# Mutations in a helical minibinder against an LprI domain protein from Mesorhizobium muleiense

Target sequence: MCDDESIWAKDRAMNSIYFSIRDNVEPELRKRILGVQRIWLTDRNHCGANKECLNSVYDQRLQELKTIVIQ

Starting binder sequence: HEDERKEEEKEIERIIKDIEKLLKIFIKLAAKIRKAVKKGDDDDVPPVVKHIYKVISKQLDIALDIFLYIIKIVEKVDQ

Predicted structure:
């Protein structure tokens, strides 16, 4: 009934992309990615169980990770 | 049947892993090209390299969208 499945899918995708980037980029970029990920987790936790908030922060993070790779 | 469900789950995970491998390849290529572009001025980068970067970046963007869509469908089926 609930659309929590969307959040779960985004979490799986985000983790897959995050680790793929982290394992394959220069050390200085890796350090920045690690730091931003930690801050992002705090922002996600502020959403609590709010699905709209969670969807927004995951969408933003996925876009950020895409930009890091292609920029 | 339990055996059929277990086999379906294995195939789904295999598909996800294969897509993750493709993403890793694009990410590695993009990282190599980004390093070359960032180090040099835009004018110092050969036009062929700039074109390849744009193509790879576009393909990575499409692949990520497809990846997200597939995982969303797969997770619904797995439930």
């Amino acid at each position: 009934m609930c659309d929590d499945e969307s959040i779960w899918a985004k979490d799986r995708a985000m983790n897959s992309i995050y680790f793929s980037i982290r394992d394959n980029v220069e050390p200085e970029l890796r350090k920045r990615i690690l730091g931003v990920q930690r801050i992002w987790l705090t922002d996600r936790n502020h959403c609590g169980a709010n699905k709209e908030c969670l969807n927004s922060v995951y969408d933003q993070r996925l876009q950020e990770l895409k930009t890091i790779v292609i920029q | 049947h339990e055996d059929e469900r277990k086999e379906e789950e294995k195939e789904i995970e295999r598909i996800i892993k294969d897509i993750e491998k493709l993403l890793k390849i694009f990410i590695k290529l993009a990282a190599k090209i980004r390093k070359a572009v960032k180090k040099g001025d835009d004018d110092d980068v050969p036009p062929v390299v700039k074109h390849i970067y744009k193509v790879i970046s576009k393909q990575l963007d499409i692949a990520l969208d497809i990846f997200l869509y597939i995982i969303k469908i797969v997770e619904k089926v797995d439930q």

The target is a lysozyme inhibitor LprI N-terminal domain-containing protein from Mesorhizobium muleiense, or possibly one domain of it. The site is mostly helical. It mixes nonpolar residues (W8, A9, A13, I17, I21, V25, L62, V69, I70) with charged ones (E5, K10, R12, D59, K66) and includes the last residue, Q71.

The binder has 79 residues, and its starting sequence cannot be placed reliably on the target. All structures and effects on binding are computed, and none has been tested by experiment. Each round mutates the parent, meaning the best design so far, and mutated positions always belong to the binder.

## Round 1: V to A at position 74

The predicted affinity of the variant with V to A at position 74, set against the parent, comes out about even. The alanine, in helix 2, makes no consistent contact with the target, and the parent offers no reliable pose for comparison. The starting design remains the parent.

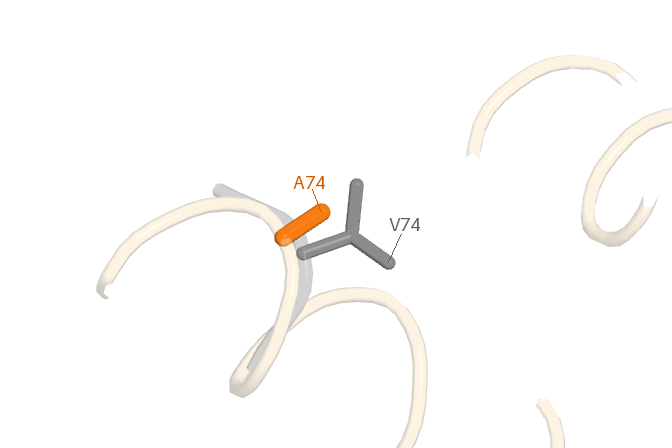
V to A at position 74, with the old side chain gray and the new one orange; target residues, blue in close-ups, are too distant to appear here. Throughout, dashed lines are the polar contacts of just the one model drawn; the discussion ignores those that don't recur across predictions.

## Round 2: A to F at position 31

Modelled binding strength with A to F at position 31 seems higher than for the parent. The binder now takes a defined pose, with F31 of helix 1 resting against target I21, V25 and V69. The large ring probably covers a hydrophobic patch that a methyl group cannot span. The mutation is carried forward.

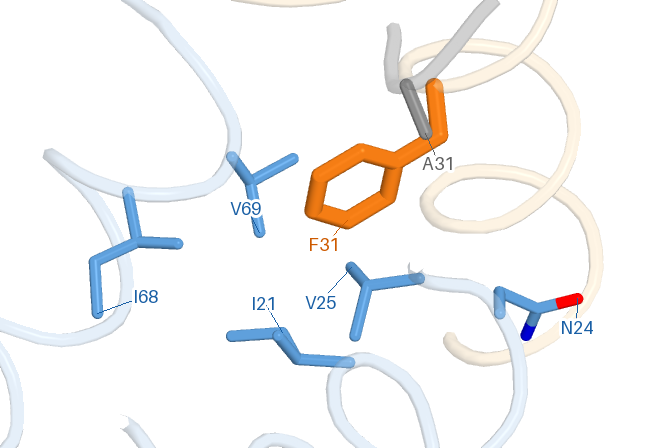
A to F at position 31, with target I21, N24, V25, I68 and V69.

## Round 3: K to A at position 28

Following K to A at position 28, the target is expected to be bound about as well as by the parent. K28 lies against target N24, which alanine only grazes, and binder R34 gains a hydrogen bond to the backbone of target V69. The lysine contact appears dispensable. The parent is unchanged.

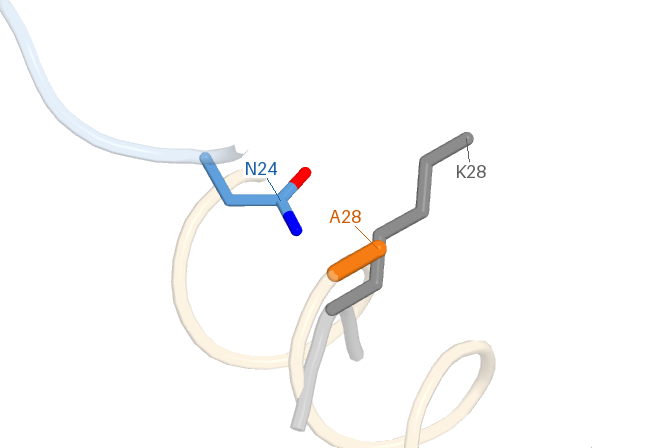
K to A at position 28, beside target N24.

## Round 4: F to Q at position 31, D to L at 61, L to V at 64 and E to L at 75

This fourfold variant versus the parent: the variant is predicted to bind far more weakly. In the parent, F31 covers target I21, V25 and V69, D61 forms a salt bridge with target K66, L64 meets target I17, L62 and K66, and E75 lies against the like-charged target E5. The variant has no dependable pose and is dropped. A polar glutamine facing the hydrophobic patch is a plausible cause, but its effect cannot be separated from the others.

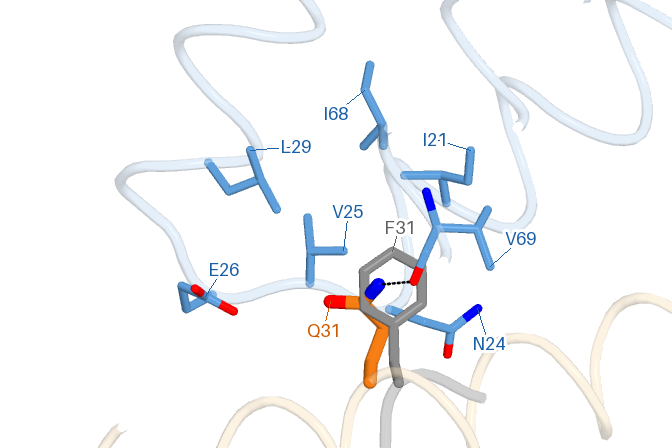
F to Q at position 31, with target residues including I21, V25 and V69.

## Round 5: E to Y at position 20, F to I at 31, R to Y at 34 and S to D at 57

The computed affinity of this variant, set against the parent, comes out far behind. Again the binder cannot be placed with confidence. Besides the F31 ring, the mutations remove the charge that pairs E20 with target R12, the arginine that hydrogen bonds to the backbone of target I68, and the serine resting on target I70. Any of these changes could contribute, and none is kept.

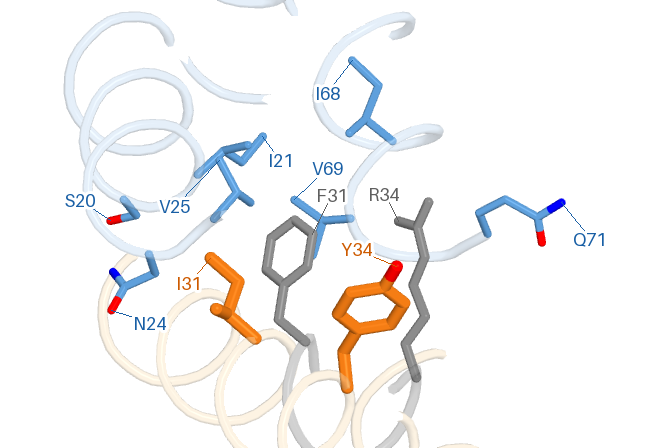
F to I at position 31 and R to Y at position 34, with target residues including I21, V25, I68, V69 and Q71.

## Round 6: L to V at position 60

Predicted binding strength with L to V at position 60 seems level with the parent. Both side chains reach target V69, suggesting that the shorter one suffices. Binder R34 gains a hydrogen bond to the backbone of that same valine, while binder L68 loses touch with target A9 and K10. L60 stays.

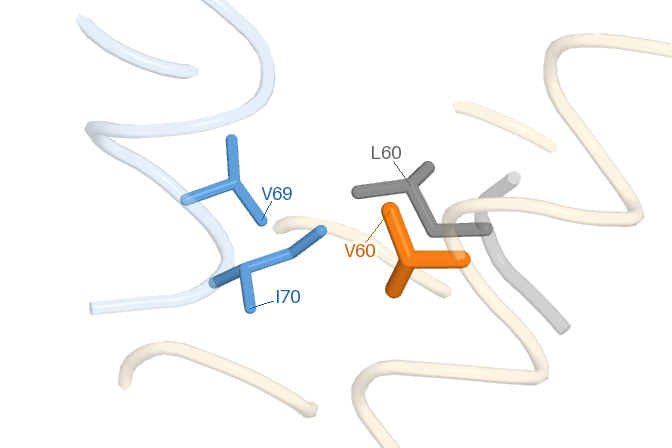
L to V at position 60, with target V69 and I70.

## Round 7: K to H at position 76

Following K to H at position 76, the target is predicted to be bound about as well as by the parent. The lysine only skims target C2 and E5, whereas histidine leans on target M1. Contact with the very end of the target chain seems to add little, and K76 is retained.

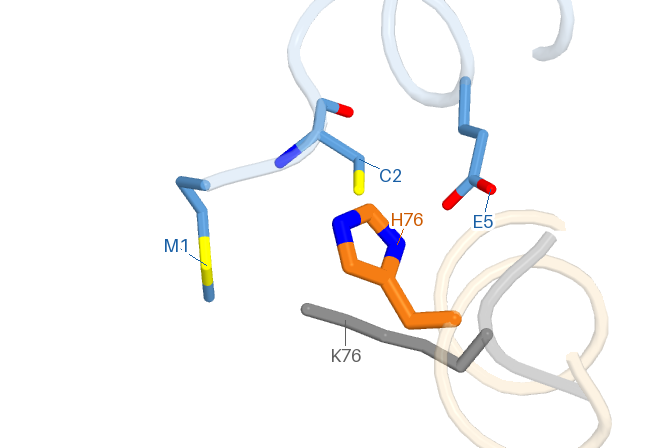
K to H at position 76, with target M1, C2 and E5.

## Round 8: D to M at position 61

D to M at position 61 versus the parent: the two are expected to bind about equally. The salt bridge with target K66 gives way to a nonpolar contact with target I70, and the binder shifts. Among other changes, binder F31 trades target V69 for N24, and binder E20 reaches target S16. The gains and losses may cancel. The parent stands.

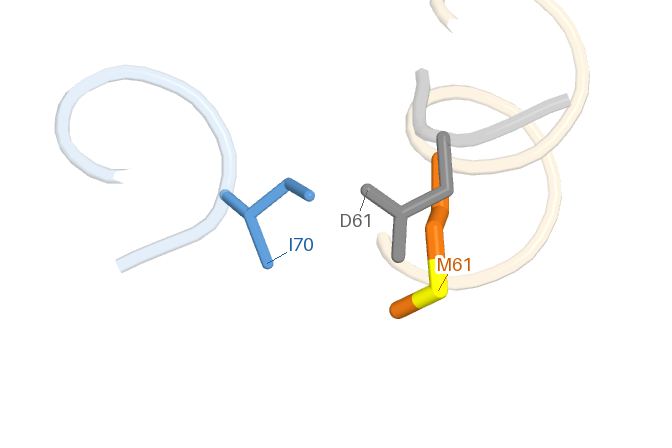
D to M at position 61 near target I70, with the old binder superimposed on the new pose.

## Round 9: K to R at position 28

The modelled affinity of the variant with K to R at position 28, set against the parent, comes out roughly even. Arginine, also long and positive, rests on target N24 as lysine does. Binder F31 now touches that asparagine too, without evident benefit. The mutation is not adopted.

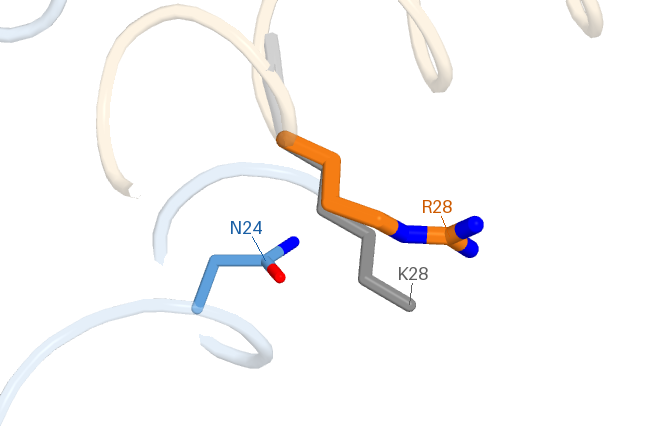
K to R at position 28, beside target N24.

## Round 10: I to Y at position 27, A to L at 30, F to M at 67 and K to N at 76

Computed binding strength for this variant seems lower than for the parent. Y27 keeps the isoleucine's contacts with target I17, S20, I21 and V69, and L30 meets target V69 more fully than alanine does. However, M67 retains target A13 without reaching R12, and N76 has no lasting partner. Binder I16 and E20 also stop packing against target R12, and binder S57 leaves target I70. Thinner coverage of target R12 may matter, though no mutation is isolated. The set is discarded.

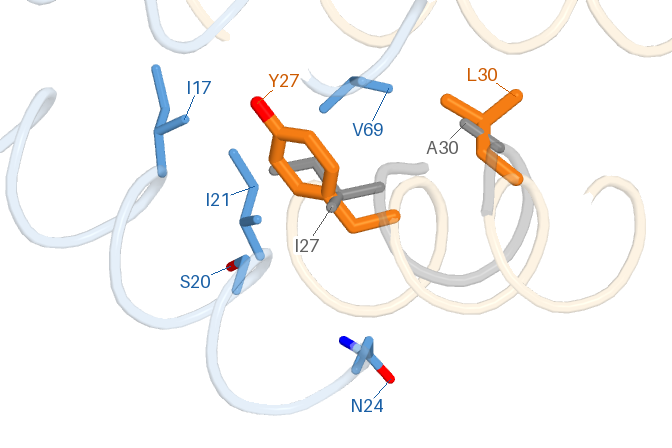
I to Y at position 27 and A to L at position 30, with target I17, S20, I21, N24 and V69.

## Round 11: E to V at position 20

Following E to V at position 20, the target is expected to be bound less well than by the parent. E20 both lies along target R12 and forms a salt bridge with it, whereas valine touches target A13 instead. The pose moves, bringing binder E9 near the like-charged target E5 and taking binder L68 off target A9 and K10. Valine may be too short to make up for the lost charge pair by packing against the arginine. The mutation is dropped.

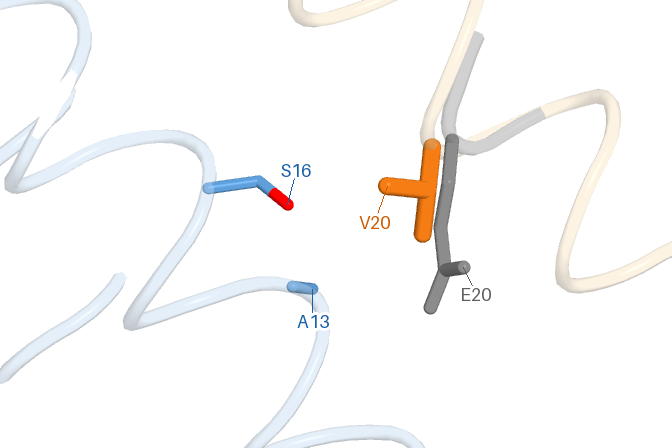
E to V at position 20 near target A13 and S16, with the old binder superimposed on the new pose.

## Round 12: I to L at position 71

I to L at position 71 versus the parent: the variant is predicted to bind far more tightly. Isoleucine at this helix 2 position contacts target W8 and A9, and leucine extends that to R12 and A13, one helical turn along. The two are the same size, but leucine branches farther from the backbone, which probably fits better over the target's small alanines. Elsewhere, binder E20, K24 and D61 gain contact with target S16, D23 and I70, respectively, while helix 1 loses some packing against target R12 and I17. This variant becomes the parent.

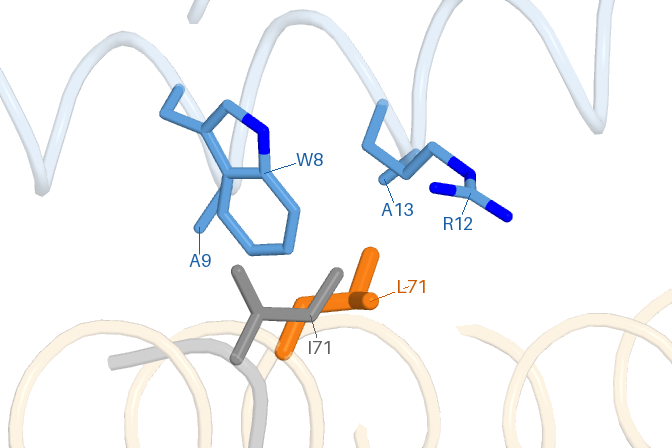
I to L at position 71, with target W8, A9, R12 and A13.

## Round 13: R to K at position 34

The predicted affinity of the variant with R to K at position 34, set against the parent, comes out behind. Lysine preserves the hydrogen bonds to the backbone of target I68, V69 and Q71, so the local contacts do not explain the result. Farther away, binder E20 and K24 lose their packing against target S16 and D23, while binder I27 gains target I21. R34 stays.

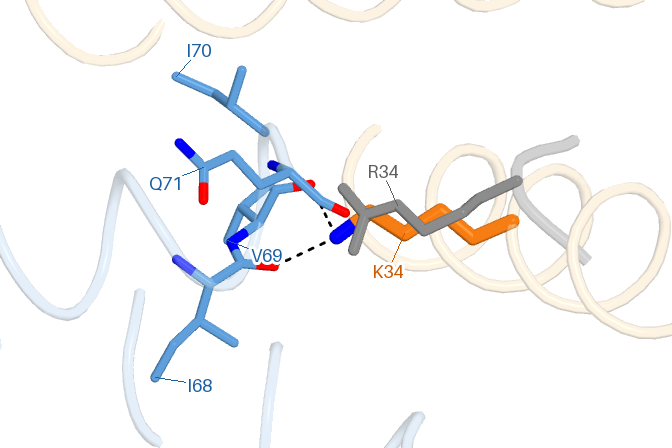
R to K at position 34, with target I68, V69, I70 and Q71.

## Round 14: E to P at position 20, I to N at 27, R to E at 34 and L to S at 71

Modelled binding strength for this variant seems far lower than for the parent, and no reliable pose remains. Proline cannot pair with target R12 and tends to disrupt helices. Asparagine and serine replace the hydrophobic side chains facing target V69 and W8, respectively. Glutamate cannot donate the hydrogen bonds that R34 makes to the target backbone. Each is a plausible liability, but their shares are unknown, and all are discarded.

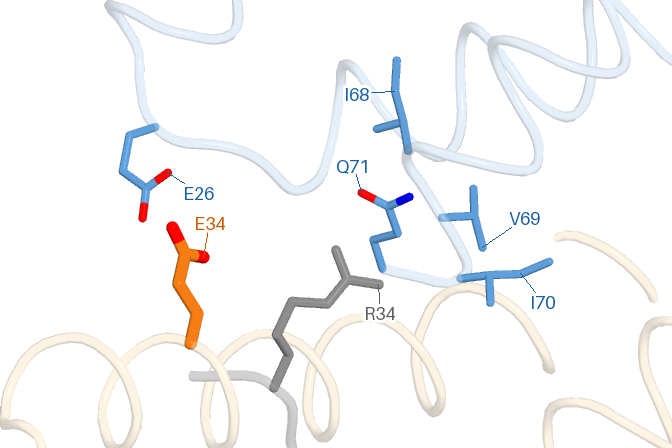
R to E at position 34 near target E26 and I68 through Q71, with the variant superimposed on the parent's pose.

## Round 15: D to V at position 78

Following D to V at position 78, the target is predicted to be bound better than by the parent. Neither residue touches the target consistently, so the contacts offer no explanation. Removing a negative charge near the C-terminal end of helix 2 might help the binder's own fold, but that is conjecture. V78 is carried forward.

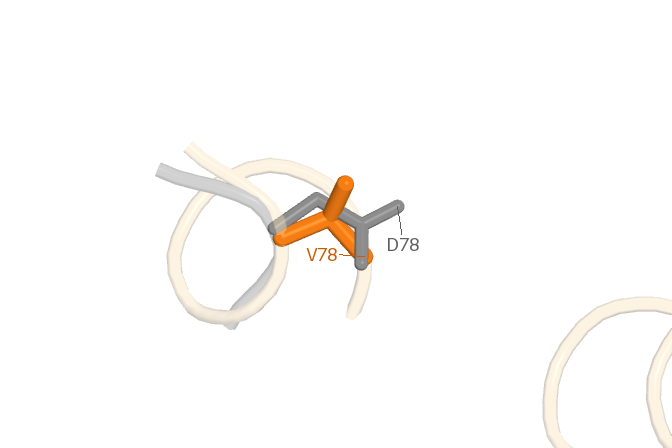
D to V at position 78, with no target residue near enough to be shown.

## Round 16: E to R at position 75

E to R at position 75 versus the parent: the variant is expected to bind far more weakly. E75 sits against target S6 and W8 and hydrogen bonds to the backbone of target A9. Arginine touches target E5 and W8 but loses that bond, and the bond from binder R34 to target V69 also disappears. A carboxylate can accept a hydrogen bond from a backbone NH whereas an arginine side chain cannot, which may account for the loss. E75 is retained.

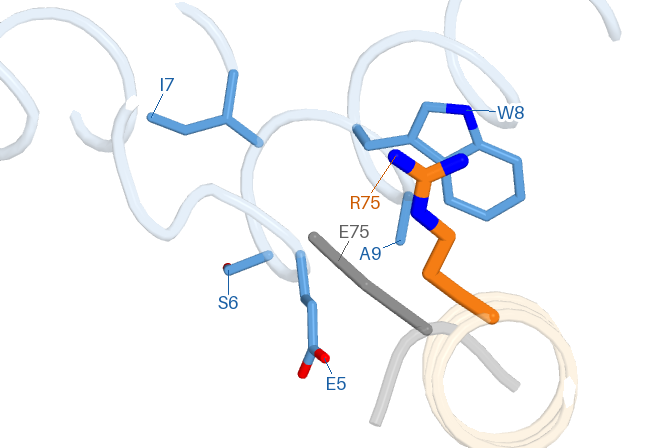
E to R at position 75, with target E5, S6, I7, W8 and A9.

## Round 17: K to F at position 28

The computed affinity of the variant with K to F at position 28, set against the parent, comes out behind. Both residues lie against target N24, leaving the difference unexplained by contacts. Since alanine and arginine are tolerated in an earlier parent, a bulky nonpolar ring may simply suit this polar spot poorly. K28 stays.

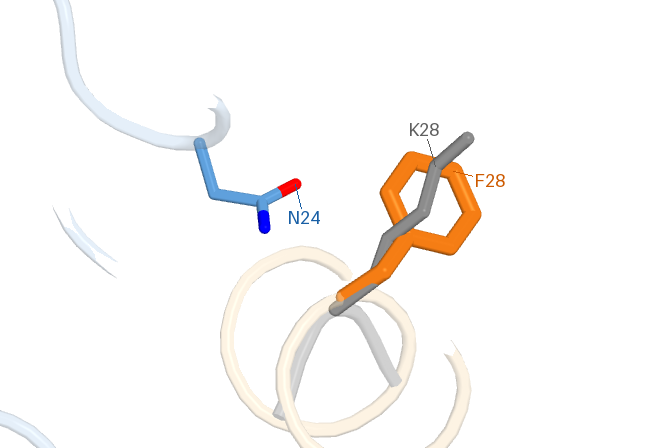
K to F at position 28, beside target N24.

## Round 18: E to Y at position 20, L to M at 64, F to K at 67 and L to W at 71

Following these four mutations, the target is predicted to be bound far less well than by the parent. In a shifted pose, Y20 lies over target R12, A13 and S16 without a salt bridge, and M64 exchanges target V69 for L62. K67 pairs with target E5, giving up the phenylalanine's contacts with target A13 and S16. W71 keeps none of the leucine's contacts. Given round 12, an oversized residue at position 71 is a likely contributor, though it is not tested alone. The parent is unchanged.

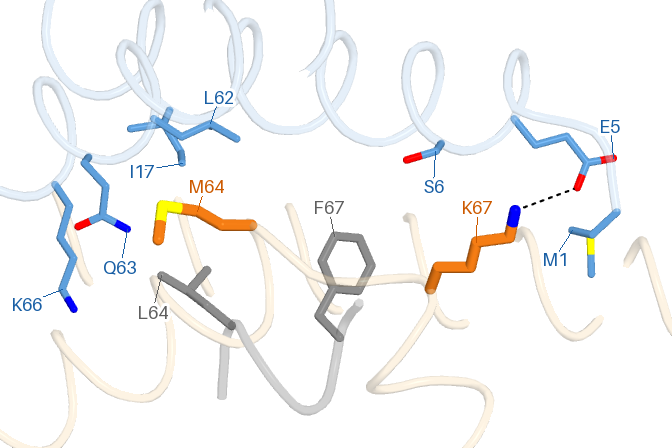
L to M at position 64 and F to K at position 67 near target residues including E5, I17, L62 and K66, with the old binder superimposed on the new pose.

## Round 19: E to I at position 9, E to I at 13, E to L at 20 and K to R at 38

Following these four mutations, the target is expected to be bound better than by the parent. E13 and E20 both give up salt bridges with target R12. In their place, I13 meets target W8, and L20 covers target R12, A13 and S16. Positions 9 and 38, previously without stable partners, join the interface: I9 touches target E5, and R38 hydrogen bonds to the backbone of target Q71.

The pose shifts, so that binder I27 and F31 regain target I17 and V69, respectively, while binder K24 loses its salt bridge with target D23. Nonpolar packing along helix 1 seems able to replace charge pairs, and leucine reaches target R12 where the valine of round 11 does not. No single mutation can take the credit, and all four are kept.

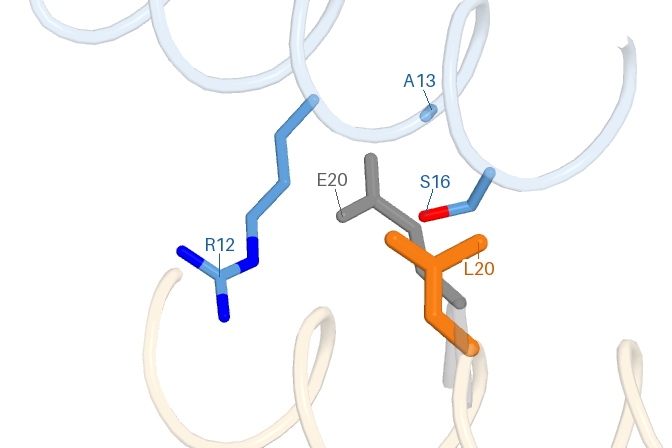
E to L at position 20 near target R12, A13 and S16, with the old binder superimposed on the new pose.

## The final design and what the target favors

The best design overall is the variant from round 19: HEDERKEEIKEIIRIIKDILKLLKIFIKLAFKIRKAVRKGDDDDVPPVVKHIYKVISKQLDIALDIFLYILKIVEKVVQ

It differs from the start by I9, I13, L20, F31, R38, L71 and V78. Its interface is modelled with confidence, and its predicted binding is far stronger than that of the starting design.

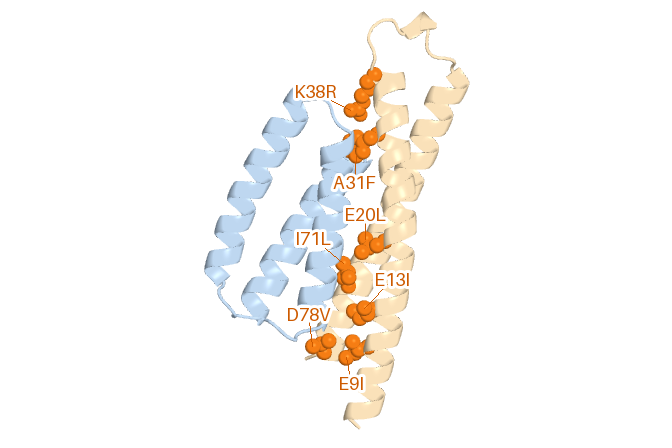
The whole final complex, with the target pale blue, the binder pale orange and the side chains that differ from the start as orange spheres.

The predictions favor a hydrophobic anchor on each binder helix, both supported by single mutations. One is phenylalanine at position 31, over target I21, V25 and V69. The other is leucine at position 71, beside target A9 and, in the final pose, K10. Between them, binder I27, L60, L64, F67 and L68 supply further nonpolar contact. Aliphatic residues at positions 9, 13 and 20 and arginine at 38 are favored as a group, and valine at 78 helps without a consistent target contact.

Among polar residues, the predictions favor arginine over lysine at position 34, where it bonds to the backbone of the target's C-terminal end. They strongly favor glutamate over arginine at position 75, which pairs with target K10 in the final pose. Positions 60, 61, 74 and 76 each tolerate the one substitution tested alone.

The changes to avoid, by the same predictions, are phenylalanine at position 28, valine at 20 and charge reversal at 75. Every combination that replaces F31 or L71 also fares far worse, so both anchors are best preserved while the surrounding surface is varied.